Q: The target is a bacterial DUF5678 domain-containing protein: MAVGDFMTKEEIYAEFESEWIVLKDPVVENYEVKGGILVSHGKDRDAVYAKMSEIPIPRSIATMYTGKIPKGTAVVI

The starting antibody Fv, numbered sequentially along each chain, is: VH: EVQLVESGGGLVQPGGSLRLSCAASGYSFTFYIIHWVRQAPGKGLEWIGGILPFIGKPIFSPKFKGRFTISADTSKNTAYLQMNSLRAEDTAVYYCARDDIGKGLDYWGQGTLVTVSS VL: DIQMTQSPSSLSASVGDRVTITCRASSSVDGYAVHWYQQKPGKAPKLLIYSDDTLQSGVPSRFSGSRSGTDFTLTISSLQPEDFATYYCQQSLGNLPVLTFGQGTKVEIK

Co-folded model of the target and the binder:
């Protein structure tokens, strides 16, 4: 699983522990993020979020934090 | 240290307009959502809307769209709430708060009072 | 729309009491967390607990949160005089940054 790959929410939580995540083109169903294309991840929130600038306009973005059991830390922007 | 400071409140007549400012410091303003939340005297907290400064497009509670506008100026680390066509029921303390995305509203300003009265 | 219903609206308790405040989401929308805030008169709200059960830095350990389905609970294990305040739960509409606050619970110390 690498930057540029589509990852499900479950794969993201399994792969990354207590990390910030930026996704592009998220799949959203019933107000829940189900996955997206991995743009950046890591322990440094500011560094991870700075990568949003690499996403072409018009942007479709979701962010996540994987420090809790699934549900509650993803935000569609 | 993270700080948010609201300003621009005061007395205004019904039908008037007022612009509130939320000056932020001590963190990366561009990548945290700023929410506006108000509280009428003796009442609970009411969410107005929010903005991620990087995106610049606000999201509103349906109750407030059309009369209120939210914007952000990343060169000044300041968010704004423009309120138009004010009514007596808009009398409240107005707070700005930082959303640590998915982790709640971790820092709040002290609030600014808006009084709408003839 | 998601609505948050807090109960009770107010309560009176003695120093040392165990206090429980409940917040219920009106819908079974999955994938979102509840946050809890304390507000003292004349002050801004203060984040106590985020993501259902995680204690914010600097918050005394007598505060705790839990979740059972759409029911969310804030517990004060041994009420102190400084805990006189109004408490609010808050939730997002799923993973959207659309917020809803409960109506508040006023805790009065007897």
């Amino acid at each position: 699983m690498a930057v540029g790959d589509f990852m499900t929410k479950e794969e993201i939580y399994a792969e990354f522990e207590s990390e910030w995540i930026v996704l592009k083109d998220p799949v959203v169903e019933n107000y829940e993020v189900k996955g997206g294309i991995l743009v950046s991840h890591g322990k440094d929130r500011d560094a991870v979020y700075a990568k949003m600038s690499e996403i072409p306009i018009p942007r479709s973005i979701a962010t996540m934090y994987t420090g809790k059991i699934p549900k509650g830390t993803a935000v569609v922007i | 240290e993270v700080q948010l400071v609201e300003s621009g409140g005061g007395l205004v007549q019904p039908g008037g307009s007022l612009r509130l400012s939320c000056a932020a410091s001590g963190y990366s303003f561009t990548f945290y959502i700023i929410h506006w939340v108000r509280q009428a005297p003796g009442k609970g907290l009411e969410w107005i809307g929010g903005i991620l400064p990087f995106i610049g497009k606000p999201i509103f509670s349906p109750k407030f769209k059309g009369r209120f506008t939210i914007s952000a100026d990343t060169s000044k680390n300041t968010a704004y709430l423009q309120m138009n066509s004010l009514r007596a029921e808009d009398t409240a303390v107005y707070y700005c708060a930082r959303d640590d995305i998915g982790k709640g509203l971790d820092y709040w300003g002290q609030g600014t009072l808006v009084t709408v009265s003839s | 729309d998601i609505q948050m219903t807090q109960s009770p609206s107010s309560l009176s308790a003695s120093v040392g009491d165990r206090v429980t405040i409940t917040c219920r989401a009106s819908s079974s929308v999955d994938g979102y967390a509840v946050h809890w805030y304390q507000q003292k008169p004349g002050k801004a709200p203060k984040l106590l607990i985020y993501s259902d059960d995680t204690l914010q830095s600097g918050v005394p350990s007598r505060f705790s949160g839990s979740r059972s389905g759409t029911d969310f609970t804030l517990t004060i294990s041994s009420l102190q005089p400084e805990d006189f305040a109004t408490y609010y739960c808050q939730q997002s509409l799923g993973n959207l940054p659309v917020l809803t606050f409960g109506q508040g619970t006023k805790v009065e110390i007897k």

A: Everything said here about structure and binding comes from computational prediction, not measurement.

Q: The first round tries asparagine in place of VL Ser51 and tyrosine in place of VL Pro97. What happens?

A: The pair is predicted to bind far worse. Ser51 only grazes target Lys68 and Thr73, while Pro97 rests on target Val75. The variant has no reliable pose, and neither mutation can be singled out.

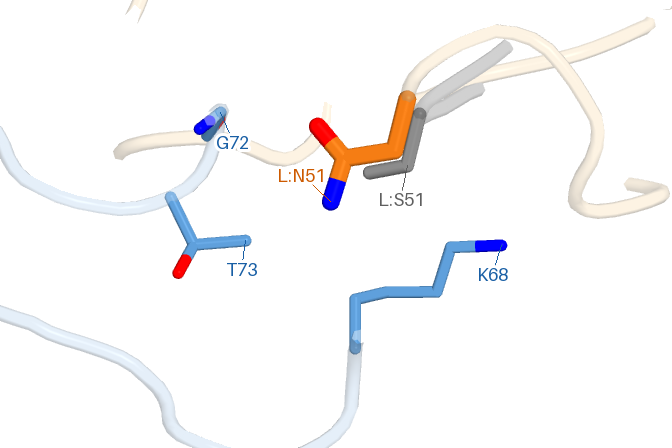
Asparagine in place of VL Ser51, overlaid on the earlier pose near target Lys68 and Thr73, with the old side chain gray, the new orange and target residues blue. Each close-up shows one of several predicted models, with close polar atoms joined by dashes; the text counts only contacts that most of the models share.

Q: And phenylalanine alone in place of VL Pro97?

A: It ranks far lower, again without a dependable pose. Both aromatic replacements suggest that CDR-L3 needs proline's compactness or rigidity beside target Val75.

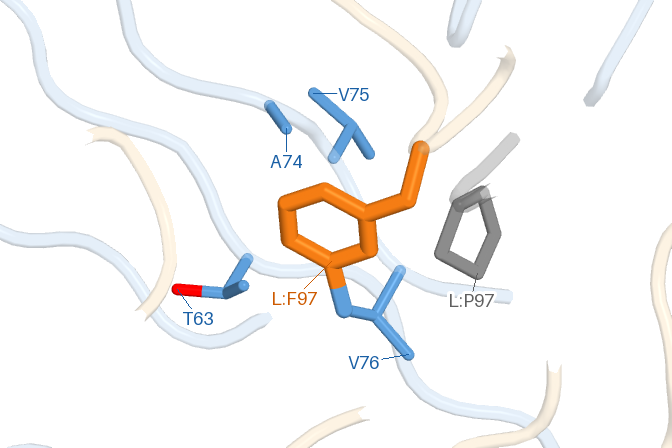
Phenylalanine in place of VL Pro97, near target Val75 and Val76.

Q: What about valine in place of both VH Ile33 and VL Tyr32?

A: That comes out far behind in the prediction, with no trustworthy pose. The originals only brush target Val75 and Lys71, respectively, so contacts don't explain the drop.

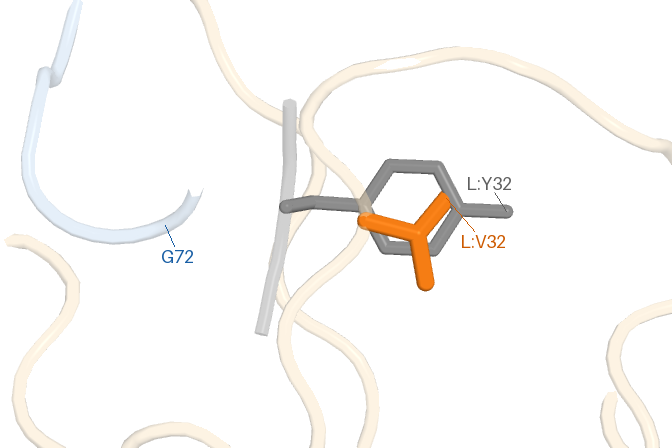
Valine in place of VL Tyr32, overlaid on the earlier pose near target Gly72.

Q: Lysine in place of VH Asp100, with histidine in place of VL Asn95?

A: Together they are expected to reduce affinity sharply, and the pose becomes uncertain. Asp100 forms a salt bridge with target Arg45, which lysine could repel. Asn95 hydrogen-bonds to the target backbone at Tyr31, Val33, Ala74 and Val76, where a ring may not fit. Either could be responsible.

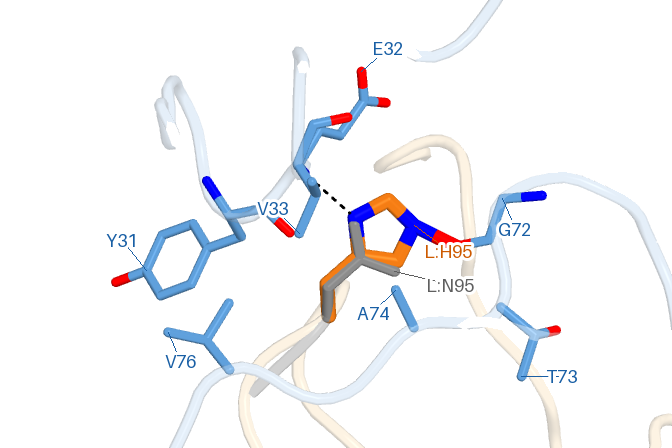
Histidine in place of VL Asn95, near target Tyr31, Val33 and Ala74.

Q: How does glutamine in place of VH Ile101, in CDR-H3, fare?

A: It is predicted to bind better and becomes the baseline. Isoleucine lies against target Tyr49 and Val75. Glutamine meets target Trp20 and hydrogen-bonds to Tyr49, Thr63 and the backbone of Thr63 and Thr73. Its amide probably satisfies polar groups that a hydrocarbon cannot.

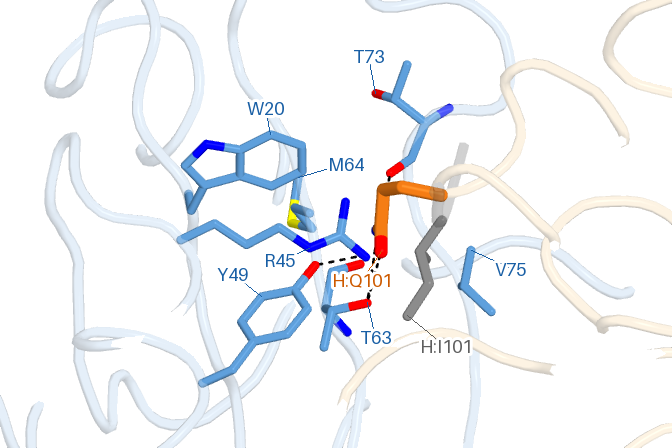
Glutamine in place of VH Ile101, among target Trp20, Tyr49, Thr63 and Thr73.

Q: Asparagine in place of VL Leu93?

A: This is expected to hurt badly, and no convincing pose emerges. Leucine leans on target Tyr31, whose ring presumably prefers a nonpolar neighbor.

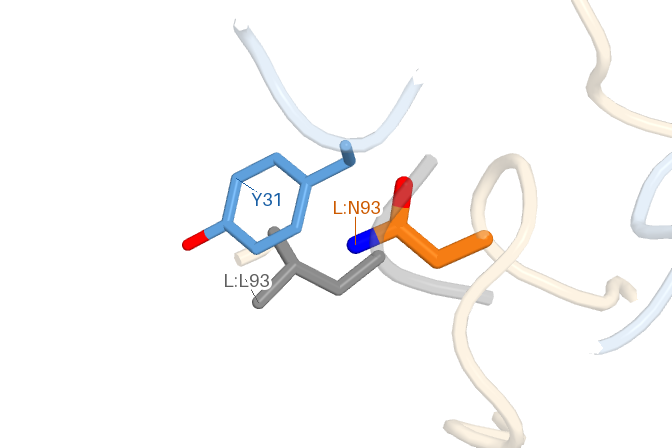
Asparagine in place of VL Leu93, beside target Tyr31.

Q: Phenylalanine in place of VH Leu52, in CDR-H2?

A: It ranks higher and joins Gln101 in the baseline. Both side chains touch target Met52 and Ile77, but the ring may fill that hydrophobic patch more fully. VH Ile55 also gains contact with target Arg59.

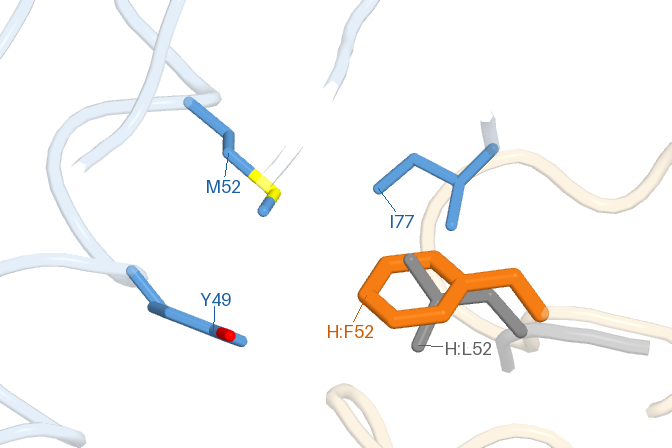
Phenylalanine in place of VH Leu52, near target Met52 and Ile77.

Q: What does proline in place of VL Gly94 do?

A: It is predicted to bind much worse. Neither residue touches the target much, but VL Leu93 loses its packing against target Tyr31, and VL Asn95 loses its backbone hydrogen bond there. Proline probably restricts a bend that CDR-L3 needs.

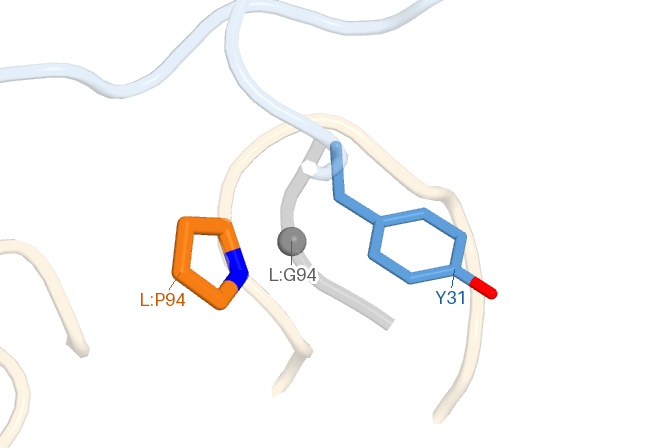
Proline in place of VL Gly94, near target Tyr31.

Q: Methionine in place of VH Phe54, plus histidine in place of VL Asp30?

A: The combination ranks far lower. Phe54 covers target Met52, Ser53 and Arg59, whereas methionine keeps only Met52. Asp30 skims target Glu32, and histidine finds no stable partner. Losing the broad ring is a plausible cause, but isn't tested alone.

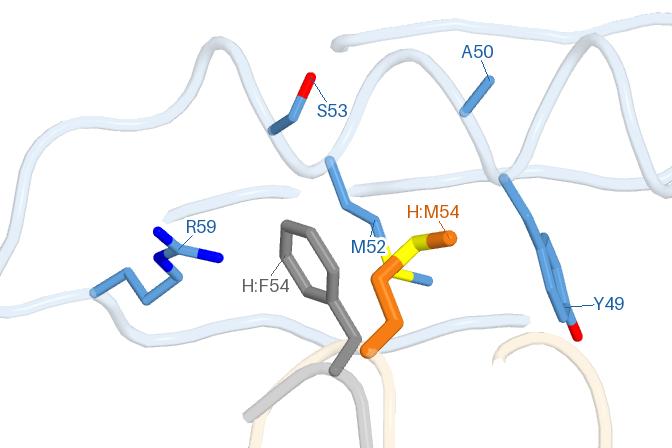
Methionine in place of VH Phe54, near target Met52, Ser53 and Arg59.

Q: Histidine in place of VH Ser28, in CDR-H1?

A: Affinity is expected to fall steeply. Serine hydrogen-bonds to target Asp46, while histidine merely presses against it. A small hydroxyl seems better placed for that carboxylate.

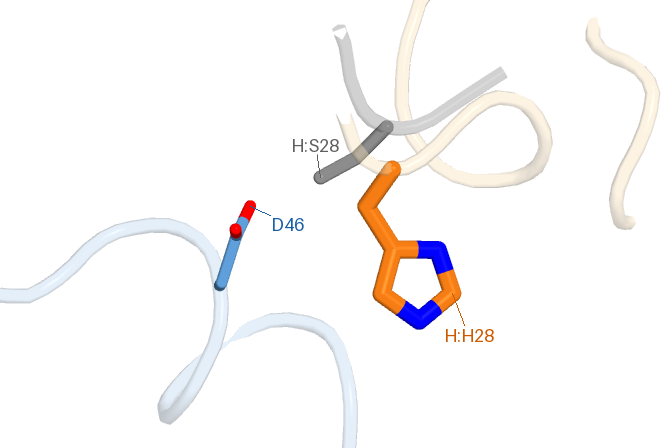
Histidine in place of VH Ser28, beside target Asp46.

Q: Phenylalanine in place of VH Tyr32, with leucine in place of VH Phe52?

A: This falls far behind in the prediction, without a reliable pose. Tyr32 lies against target Arg45, and Phe52 against target Met52 and Ile77. An earlier baseline holds its pose with leucine and differs from this variant only by Tyr32, which suggests that the hydroxyl matters.

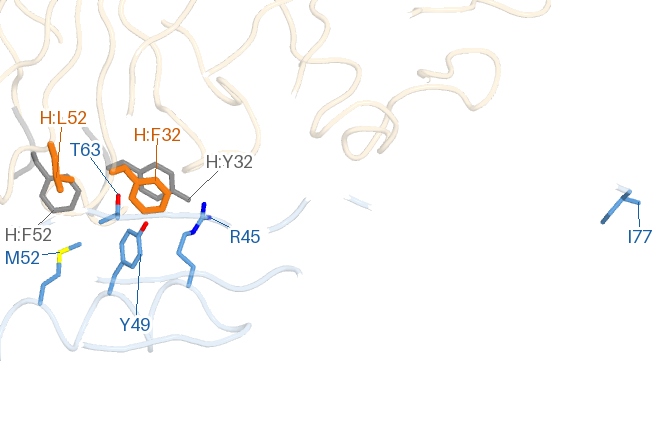
Phenylalanine in place of VH Tyr32 and leucine in place of VH Phe52, near target Arg45, Met52 and Ile77.

Q: Histidine in place of VH Phe31?

A: It is predicted to bind far worse, with no settled pose. Phe31 sits on target Tyr49, Ala50 and Met52, and its backbone hydrogen-bonds to target Arg45. A smaller, polar ring probably suits this helical face poorly.

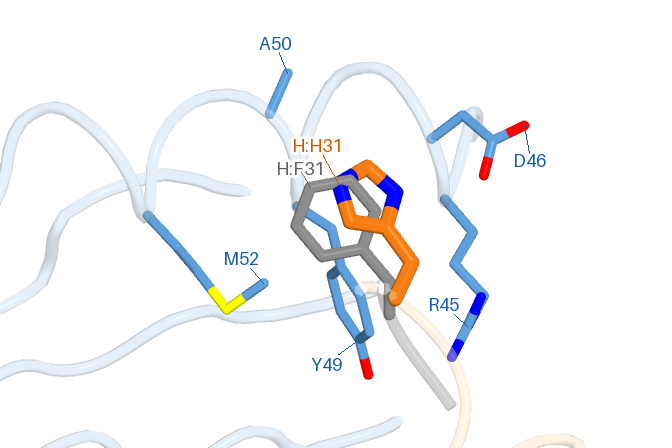
Histidine in place of VH Phe31, near target Arg45, Tyr49 and Met52.

Q: Aspartate in place of VL Leu96?

A: That ranks lower. Leucine nestles against target Tyr31 and Val76, while aspartate only grazes Val75 and Val76. VL Leu93 and Asn95 also lose contacts with target Tyr31, despite some gains in VH. Charge appears unwelcome on this nonpolar patch.

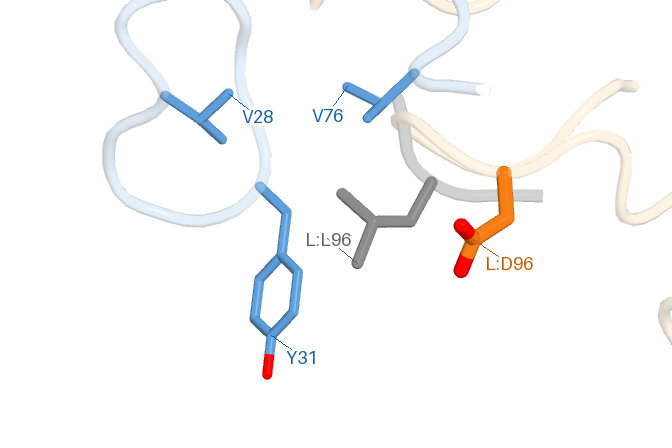
Aspartate in place of VL Leu96, near target Tyr31 and Val76.

Q: And leucine in place of VL Gly94?

A: It is expected to hurt greatly. Leucine adds packing on target Gly72 and Thr73 and a backbone hydrogen bond with Val75. However, VL Leu93 leaves target Tyr31, and VL Asn95 loses its bonds to target Tyr31 and Val33. The new contacts seem to come at the expense of the loop's fit.

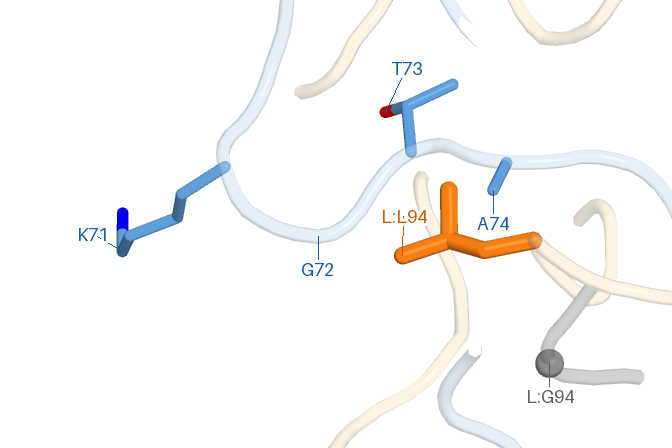
Leucine in place of VL Gly94, with the old binder overlaid on the new pose near target Gly72 and Thr73.

Q: Tyrosine in place of VH Ile33, together with serine in place of VL Asn95?

A: The pair is expected to enhance affinity, and both enter the baseline. Where isoleucine only brushes target Val75 and Ile77, tyrosine packs against both and hydrogen-bonds to the Val76 backbone. Serine gives up asparagine's packing but keeps its hydrogen bonds to the target backbone. The contacts point toward tyrosine, though the credit can't be separated.

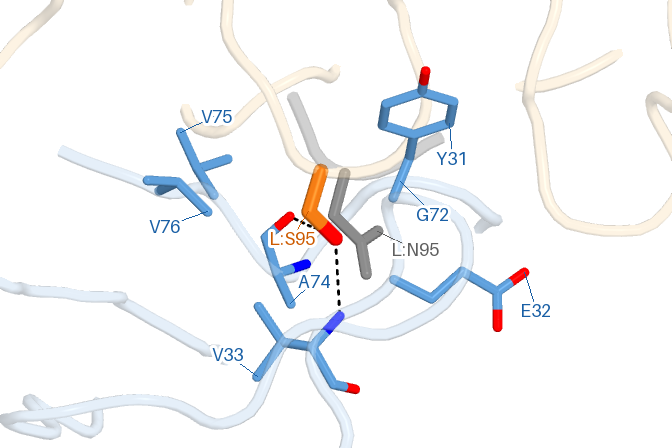
Serine in place of VL Asn95, near target Tyr31, Val33, Ala74 and Val76.

Q: On this baseline, what about leucine in place of VL Gly94?

A: It again ranks far lower. Leucine now only skims target Thr73, Ala74 and Val75, and VH contacts shift, with Tyr33 losing target Val75. All three trials at this position suggest that the loop needs glycine's flexibility or small size.

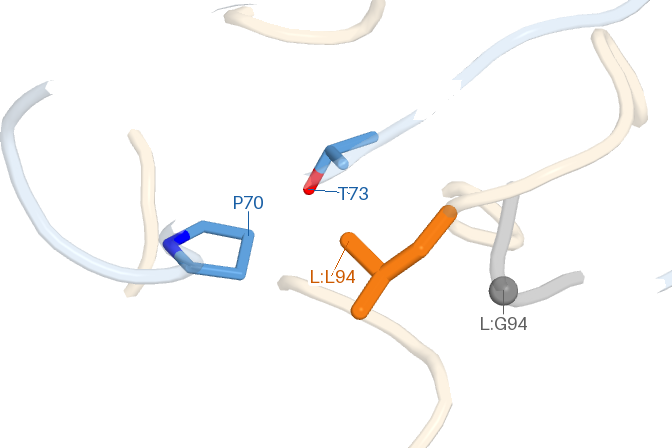
Leucine in place of VL Gly94, with the old binder overlaid on the new pose near target Pro70 and Thr73.

Q: Valine in place of VH Phe31, and glycine in place of VL Ser95?

A: The variant is predicted to bind much worse and lacks a credible pose. Valine offers less surface to target Asp46, Tyr49 and Ala50, while glycine lacks a side chain to bond with the target backbone at Val33 and Ala74. Either loss could matter.

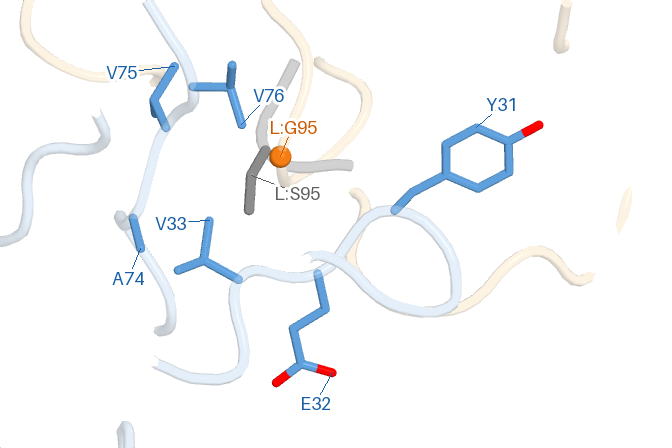
Glycine in place of VL Ser95, near target Val33 and Ala74.

Q: Threonine in place of VH Gln101, with glutamate in place of VL Asp52?

A: This comes out behind in the prediction. Glutamate turns a glancing contact with target Lys71 into a salt bridge. Threonine hydrogen-bonds to target Arg45 and Tyr49, but loses glutamine's contacts with Trp20, Thr63, Thr73 and Val75. Its shorter reach may outweigh the new bridge, though neither mutation is tested alone.

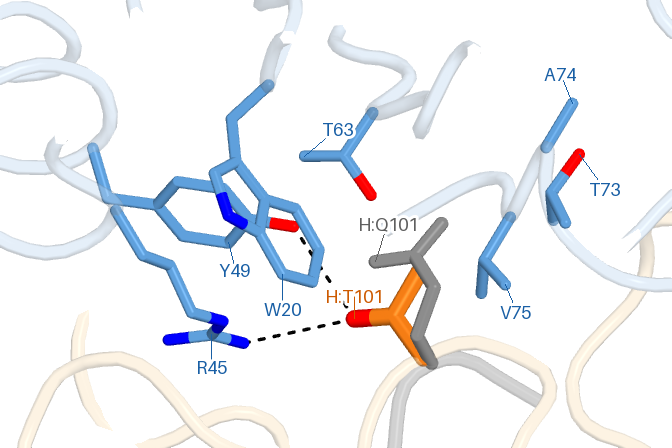
Threonine in place of VH Gln101, near target Arg45, Tyr49 and Thr63.

Q: Which design is best overall?

A: The one carrying VH Tyr33, Phe52 and Gln101 with VL Ser95. It ranks far higher than the start and has a confidently predicted interface: VH: EVQLVESGGGLVQPGGSLRLSCAASGYSFTFYYIHWVRQAPGKGLEWIGGIFPFIGKPIFSPKFKGRFTISADTSKNTAYLQMNSLRAEDTAVYYCARDDQGKGLDYWGQGTLVTVSS VL: DIQMTQSPSSLSASVGDRVTITCRASSSVDGYAVHWYQQKPGKAPKLLIYSDDTLQSGVPSRFSGSRSGTDFTLTISSLQPEDFATYYCQQSLGSLPVLTFGQGTKVEIK

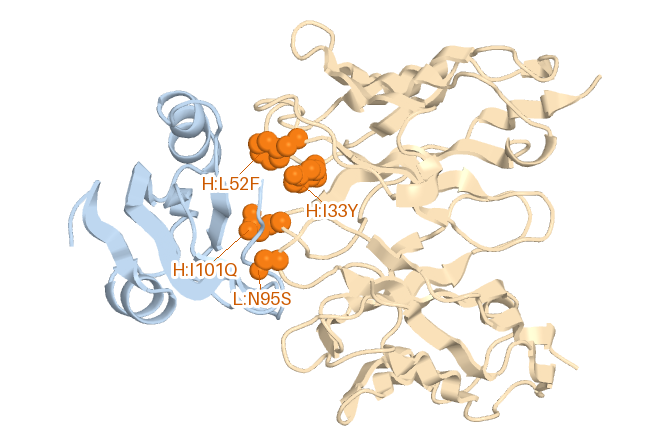
The whole final complex, with the target pale blue, the binder pale orange and side chains that differ from the start as orange spheres.

Q: What does this target want from a binder?

A: The predictions favor aromatic rings at VH 31, 52 and 54 over the target helix bearing Tyr49 and Met52, and a long polar amide at VH 101 reaching target Tyr49, Thr63 and Thr73. They retain VH Ser28 beside target Asp46, and VH Tyr32 and Asp100 beside target Arg45. The best design also has tyrosine at VH 33, along target Val75 to Ile77.

In VL, they favor leucines at 93 and 96 against target Tyr31, glycine at 94, a small hydrogen-bonding side chain at 95 and proline at 97. They disfavor polar or charged replacements on the hydrophobic patches, bulk at VL 94 or 97, and new contacts that cost CDR-L3 its backbone pairing with the target.